# Mutants of a nanobody against restriction endonuclease subunit S

The target was restriction endonuclease subunit S from Coriobacteriia.

Target sequence: MAQFTALSPNENWTEGRADSYYEIGIGKTPPRKEPEWFSDVKADNHVWLSIKDMGEAGTYSLDSSEYLTDAAVNGKNVRRVPAGSVLLSFKLTVGRVKIAGCNMTTNEAIACFASDDKRKLAYAYPYLRSFDYGKLGSTSSIATAVNSKTVKAMPFAMPDDLELSEFYLSTKPIYEQLLATAKESRFLAQLRDVLLPKLMSGEIDVSKVDLTQLNSHLA

Starting nanobody, numbered sequentially: QVQLQESGGGLVQAGGSLRLSCTTSGFTISNFILSWFRQAPGEEREFVGAISNNGGHTYYADSVKGRFTISRDNAKNTFYLQMNSLKTEDTAVYYCAAFEYEGPRRFGANYWGQGTQVTVSS

Predicted structure:
């Protein structure tokens, strides 16, 4: 954020619709009446991110409470989100922003900002976090236009090529550390989940396990 | 038939090193968090450390940090505990364990080995 706030718009910046700079699409919810599209078990299934999942702390999303089967992703035309894409909630709870920490899918309430240009992805995250979403409501002609069309048309100010490159180089090590920390926190949460029943049953001696440290990584 | 079998235990002098192995069969360890525990006589089983399913992350009890290292070889269905700078307090039966992670708040299979004795003499 500090590197982002240090950027100053100037005459060399461009402005336009968000979809002139990024490939923007939304996810999908397969029919709930047909349970074959969903799974509670990760195994070989796809992460399927919800707005609730995006409510967890941190820059990166790595997992979800529900998953989609291969059949759902392929057979129901669910958009695939490449790792590194920036995700924005735009229905019900507007303005949650995360980076996809792995290849994944999302429901229809989440927009994916994808690009082959990693510099643009690095810039999109702080831009979307700092954006005043109240402006989108005032520019919409109807409630249905607040959906994907509003997100695609949102005002986007893009730094020139030199500033974008300098921003990327200065922020890249920060993003790399945030991803590494997110992956470690995920492991510690998994470890806590597998150890807690054994601690509660008395099967394992709790005096040798620092649950406070494990819990603090989840925050 | 699922099996975990520890090997490499024995008698060692304080300050010495041992490497324990856990050979697994009857399941694919790549989806499992792999862990080591130990139990001294008259005490409850104590957590020693764990390694993530892809091997990228480890976590250790404070009593062994910096001295013990867990590693895994998924191709051989085997994982290891390298124990350095051993102390008499490390004397225990060491158990390997595998815990399947199936998702948030989902608990899969839990498998335990039979244990191997490690004795550290002064």
């Amino acid at each position: 954020m500090a590197q982002f706030t240090a950027l100053s718009p100037n005459e060399n910046w461009t402005e336009g619709r968000a979809d002139s700079y990024y490939e923007i699409g939304i996810g999908k919810t397969p029919p709930r009446k047909e349970p074959e599209w969903f799974s509670d078990v990760k195994a070989d299934n796809h992460v399927w991110l919800s707005i609730k999942d995006m409510g967890e702390a941190g820059t990166y999303s790595l997992d979800s409470s529900e998953y989609l089967t291969d059949a759902a992703v392929n057979g129901k035309n669910v958009r695939r989100v490449p790792a590194g894409s920036v995700l924005l909630s735009f229905k019900l709870t507007v303005g949650r922003v995360k980076i996809a920490g792995c290849n994944m899918t999302t429901n229809e309430a989440i927009a994916c900002f994808a690009s082959d240009d990693k510099r643009k992805l690095a810039y999109a995250y702080p831009y979307l976090r700092s954006f005043d979403y109240g402006k989108l409501g005032s520019t919409s002609s109807i409630a249905t236009a607040v959906n994907s069309k509003t997100v695609k048309a949102m005002p986007f100010a893009m730094p020139d090529d030199l500033e974008l490159s300098e921003f990327y180089l200065s922020t890249k090590p920060i993003y790399e550390q945030l991803l590494a920390t997110a992956k470690e926190s995920r492991f510690l949460a998994q470890l806590r989940d597998v150890l807690l029943p054994k601690l509660m049953s008395g099967e394992i001696d709790v005096s040798k396990v620092d649950l406070t440290q494990l819990n603090s990584h989840l925050a | 038939q699922v099996q975990l079998q520890e090997s490499g235990g024995g008698l060692v002098q304080a300050g010495g090193s041992l490497r324990l192995s856990c050979t697994t069969s009857g399941f694919t360890i790549s989806n499992f968090i792999l862990s080591w525990f130990r139990q001294a006589p008259g005490e409850e089983r104590e957590f020693v450390g764990a390694i993530s399913n892809n091997g990228g992350h480890t976590y250790y009890a404070d009593s062994v940090k910096g001295r013990f290292t867990i590693s895994r070889d998924n191709a051989k269905n085997t994982f290891y505990l390298q124990m350095n700078s051993l102390k008499t307090e490390d004397t225990a039966v060491y158990y390997c364990a595998a815990f399947e992670y199936e998702g948030p708040r989902r608990f899969g299979a839990n498998y335990w080995g039979q244990g191997t004795q490690v004795t550290v003499s002064s």

All structures and binding effects here were predicted by computation, not measured at the bench.

## 1. T to I at position 58

The T to I mutant was predicted to lose affinity against its parent, the starting nanobody. Either side chain at this CDR2 position only grazed target F187, so the contacts did not explain the loss.

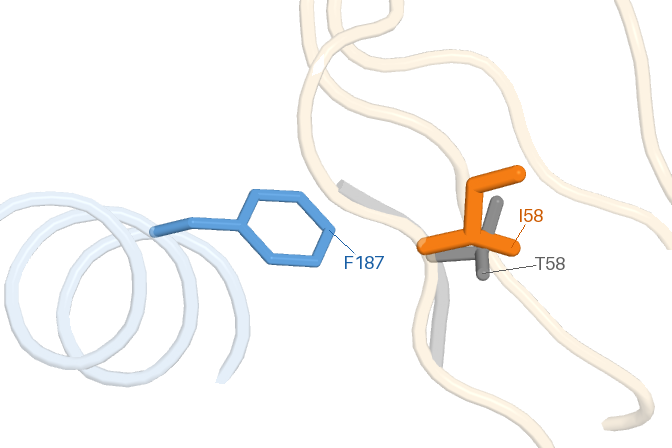
T to I at position 58 beside target F187, with the old side chain gray, the new orange and target residues blue. Here and below, any dashes link polar atoms that lie close in one sampled model; some don't hold up in repeat predictions, and the text doesn't count them.

## 2. G to V at position 103

With G to V in CDR3, predicted affinity went down. Glycine had brushed target Y67, whereas valine brushed target D40. Binder E102 lost its backbone hydrogen bond to target K42 and, although it gained a bond to target Q190, approached the like-charged D63. The branched side chain probably distorted the loop.

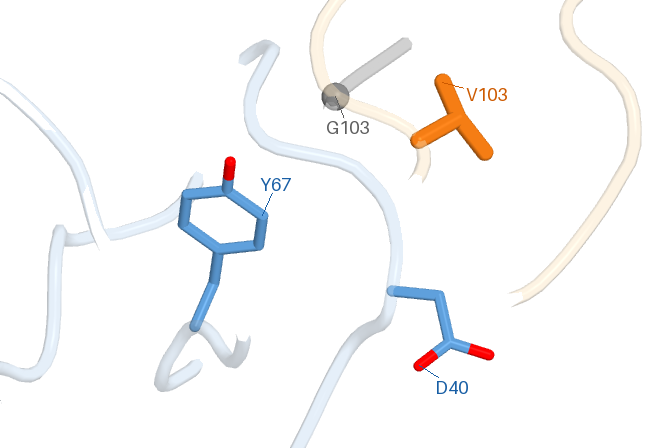
G to V at position 103, with target D40 and Y67.

## 3. F to L at position 99

For F to L, computed binding fell far below the parent's. The CDR3 phenylalanine had rested against target V194 and K198. Leucine may have filled that space poorly, but the mutant gave no reliable pose to inspect.

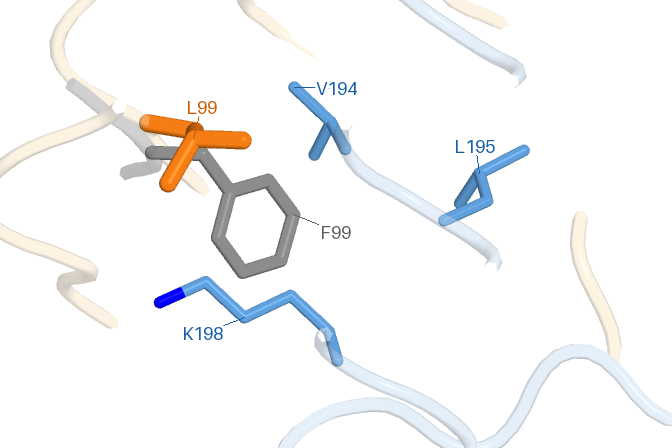
F to L at position 99, with target V194, L195 and K198.

## 4. Y to W at position 59

The predicted verdict on Y to W was strongly unfavorable. This CDR2 tyrosine had nestled among target F187, L188, L191 and L214. The larger indole probably did not fit, though the mutant could not be placed with confidence.

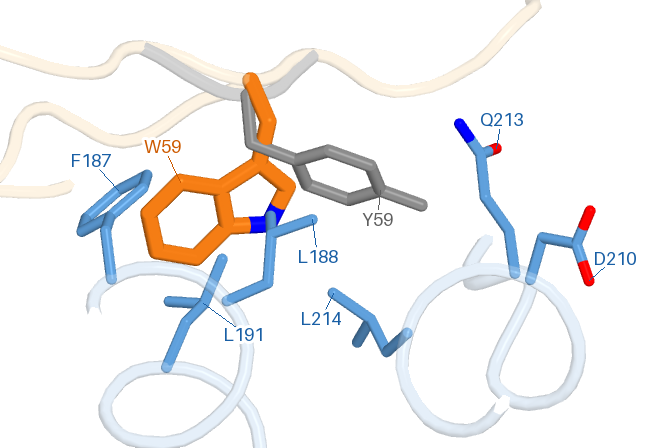
Y to W at position 59, laid onto the parent's pose, with target F187, L188, L191 and L214.

## 5. S to K at position 52

The S to K mutant was predicted to lose much of its affinity. Serine in CDR2 had sat against target F187, where a long, charged lysine would plausibly be crowded. No dependable binding geometry emerged.

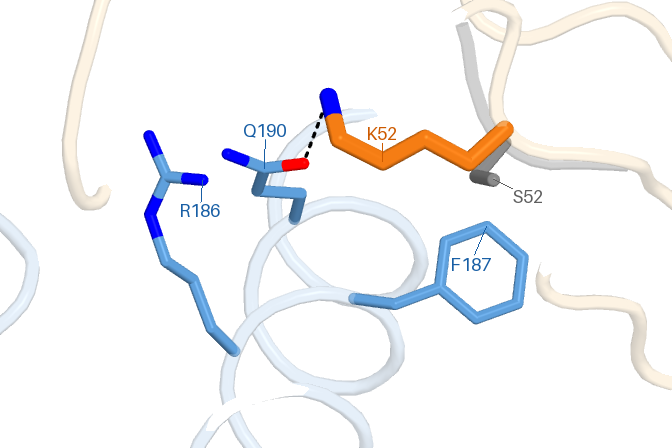
S to K at position 52, with target R186, F187 and Q190.

## 6. N to D at position 54 and F to D at position 99

With N to D and F to D together, predicted affinity went up, and this mutant became the parent. Binder D99 still touched target V194 and now formed a salt bridge with target K198. Framework F37 also reached that lysine, and framework W112 gained a hydrogen bond to target E203. Position 54 in CDR2 made no lasting contact either way. The charge pair was a plausible cause, but neither mutation was tested alone.

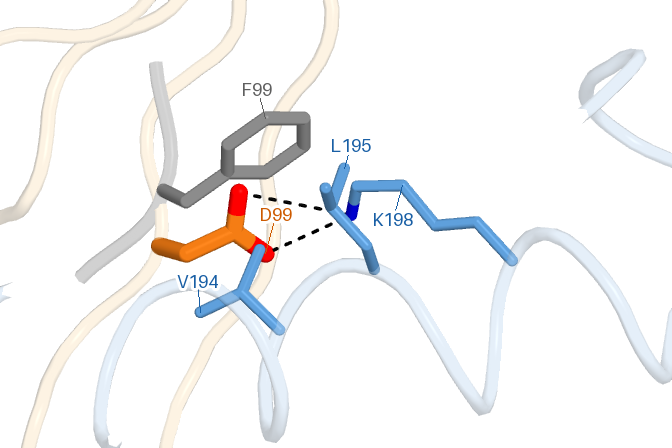
F to D at position 99, with target V194, L195 and K198.

## 7. D to E at position 99

For D to E, computed binding improved on the parent, and the mutation was kept. Both acids touched target V194 and paired with K198. Glutamate's extra methylene may have let CDR3 settle better: binder Y101 gained contact with target K42 and a hydrogen bond to target D63, while binder P104 reached target S64.

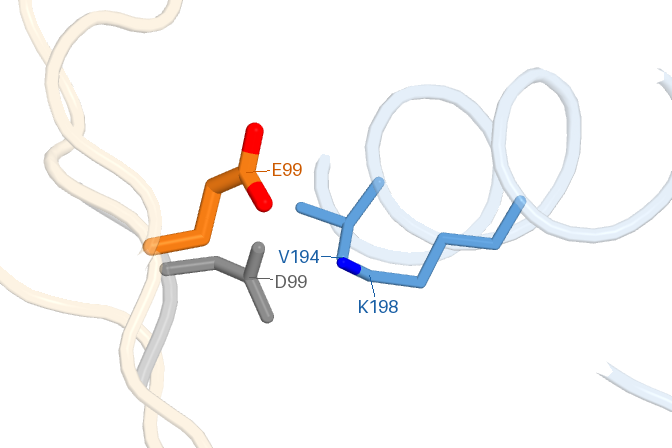
D to E at position 99, with target V194 and K198.

## 8. G to D at position 103

The modelled verdict on G to D was strongly unfavorable. Glycine's light touch on target Y67 gave way to one on target D40, another acid. Binder Y101 left target K42 and D63 for D193, and binder N31 lost its hydrogen bond to target A43. Again the loop seemed disturbed, perhaps with added charge repulsion.

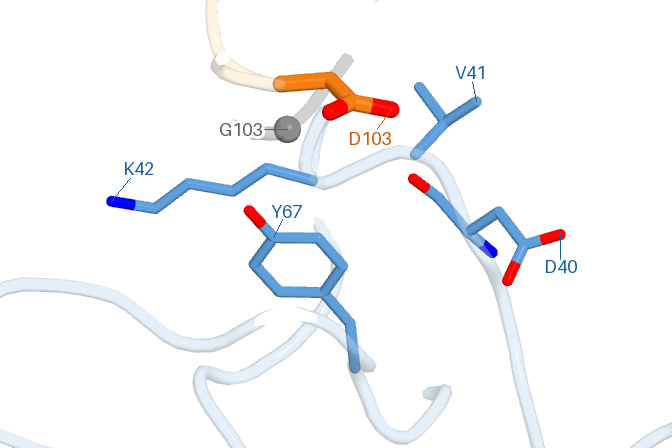
G to D at position 103, with target D40, V41, K42 and Y67.

## 9. H to N at position 57

The H to N mutant was predicted to gain affinity and became the parent. The CDR2 histidine had contacted target K183, E184 and F187, hydrogen-bonding to the E184 backbone. Asparagine kept the F187 contact. A smaller residue may have sat more comfortably against this helix, but the contacts alone did not explain the gain.

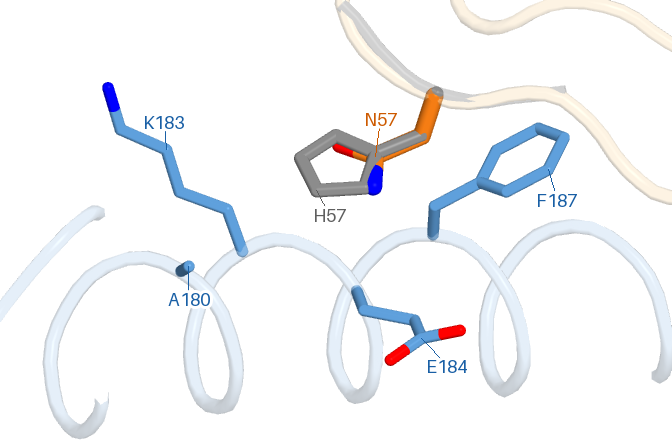
H to N at position 57, with target K183, E184 and F187.

## 10. E to L at position 99

With E to L, predicted affinity dropped sharply. Leucine still lay against target V194 and K198 but could not form the salt bridge, and binder Y101 lost its hold on target K42 and D63. Hydrophobic contact apparently could not replace the charge pair.

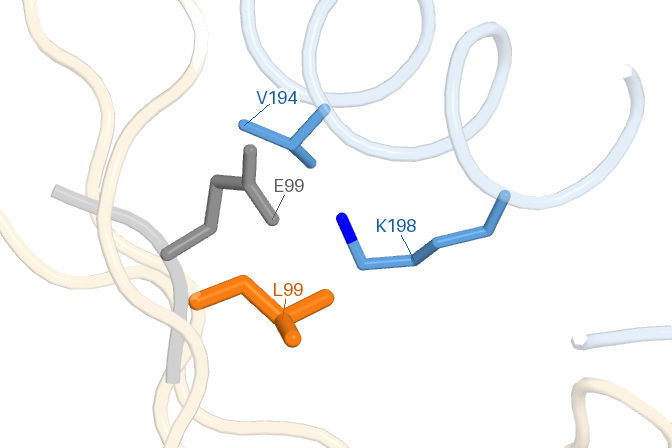
E to L at position 99, with target V194 and K198.

## 11. G to F at position 103

For G to F, the computed result was a large loss against the parent. Where glycine had skimmed target Y67, phenylalanine made a backbone hydrogen bond to it and leaned on target D63. However, binder N31 and E102 lost their hydrogen bonds to target A43 and K42, which probably outweighed those gains.

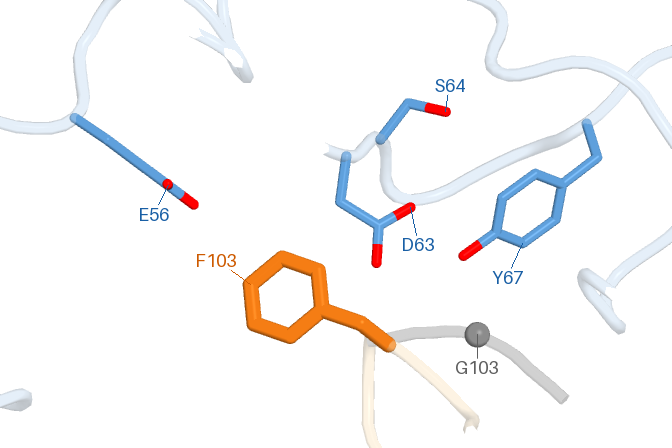
G to F at position 103, with target D63, S64 and Y67.

## 12. N to I at position 53

The predicted verdict on N to I was favorable, and the mutation was carried forward. The CDR2 asparagine had no stable partner, and isoleucine only grazed target Q190. The benefit may have been indirect, since binder I33 regained contact with target F187 and binder Y101 settled against target D63.

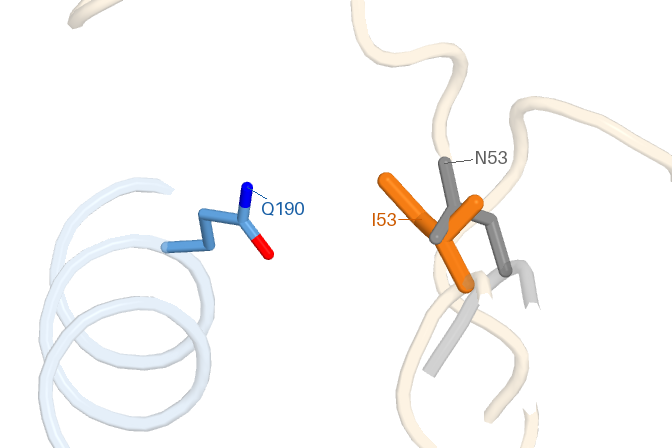
N to I at position 53, with target Q190.

## 13. N to F at position 31

The N to F mutant was predicted to keep about the same affinity and was not adopted. The CDR1 asparagine had hydrogen-bonded to the backbone of target A43. Phenylalanine instead lay across target A43 and D44, while binder I33 lost target F187, apparently an even trade.

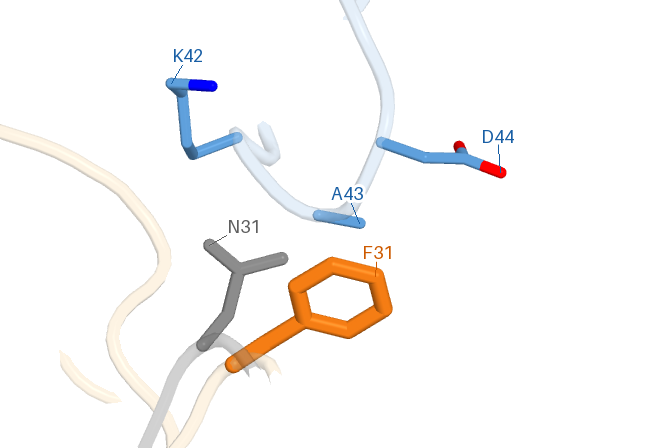
N to F at position 31, with target K42, A43 and D44.

## 14. N to G at position 110

With N to G, predicted affinity stayed roughly flat, and the parent was retained. Glycine gave up this CDR3 position's hydrogen bond to target K198. That bond seemed dispensable, perhaps because binder E99 already engaged the lysine.

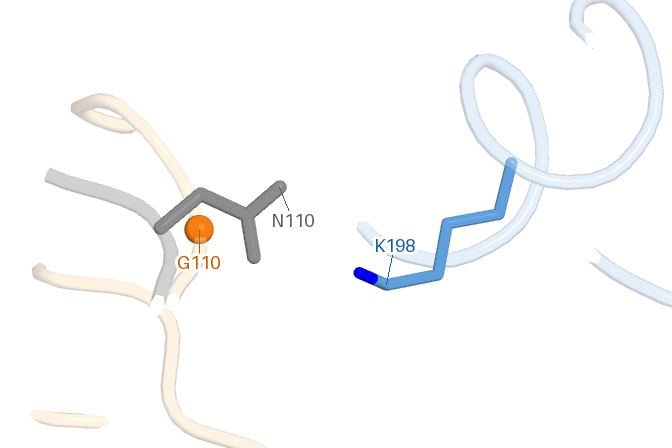
N to G at position 110, with target K198.

## 15. E to F at position 99 and R to P at position 105

For E to F combined with R to P, computed binding was weaker than the parent's. Two CDR3 salt bridges, binder E99 to target K198 and binder R105 to target D193, became simple packing contacts. Removing the arginine from beside the like-charged target R192 apparently did not compensate. The two mutations' effects could not be separated.

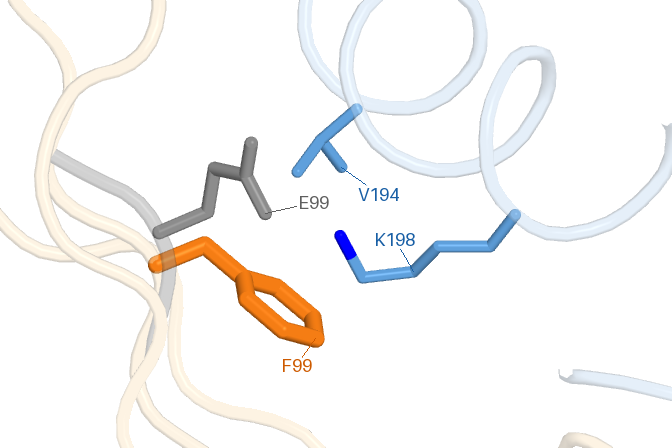
E to F at position 99, with target V194 and K198.

## 16. Y to P at position 101 and E to S at position 102

The predicted verdict on Y to P with E to S was unfavorable. Proline kept tyrosine's contact with target Q190 but lost K42 and D63. Serine lost glutamate's contact with target V41 and the backbone bond to K42. CDR3 seemed to loosen from these target loops, though either mutation could have been responsible.

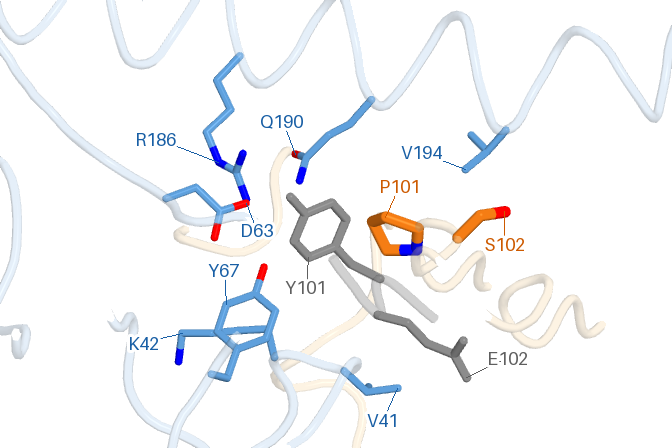
Y to P at position 101 and E to S at position 102, with target V41, K42, D63 and Q190.

## What the target wants from a binder

The best design was mutant 12, predicted to bind far better than the start, with a confidently modelled interface. It carried N to I at position 53, N to D at 54, H to N at 57 and F to E at 99.

Final sequence: QVQLQESGGGLVQAGGSLRLSCTTSGFTISNFILSWFRQAPGEEREFVGAISIDGGNTYYADSVKGRFTISRDNAKNTFYLQMNSLKTEDTAVYYCAAEEYEGPRRFGANYWGQGTQVTVSS

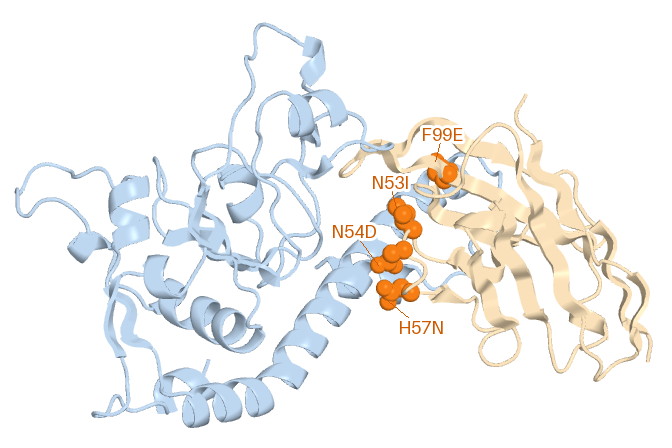
The final complex, with the target pale blue, the binder pale orange and side chains differing from the start as orange spheres.

The predictions favored hydrophobic cover for the target's helical F187, L191 and L195, supplied by binder I33, F37, F47, A50 and Y59, though only Y59 of these was varied. Nearby in CDR2, they preferred a small serine at 52, isoleucine at 53 and asparagine at 57.

In CDR3 they favored an acid at 99, preferably glutamate, facing target K198. They also favored keeping binder Y101 and E102 against the target's K42 and D63 loops, with glycine at 103, probably for its backbone freedom. They disfavored extra bulk at binder positions 52 and 59, isoleucine at 58, hydrophobic residues at 99 and every side chain tried at 103, even one that added contacts of its own.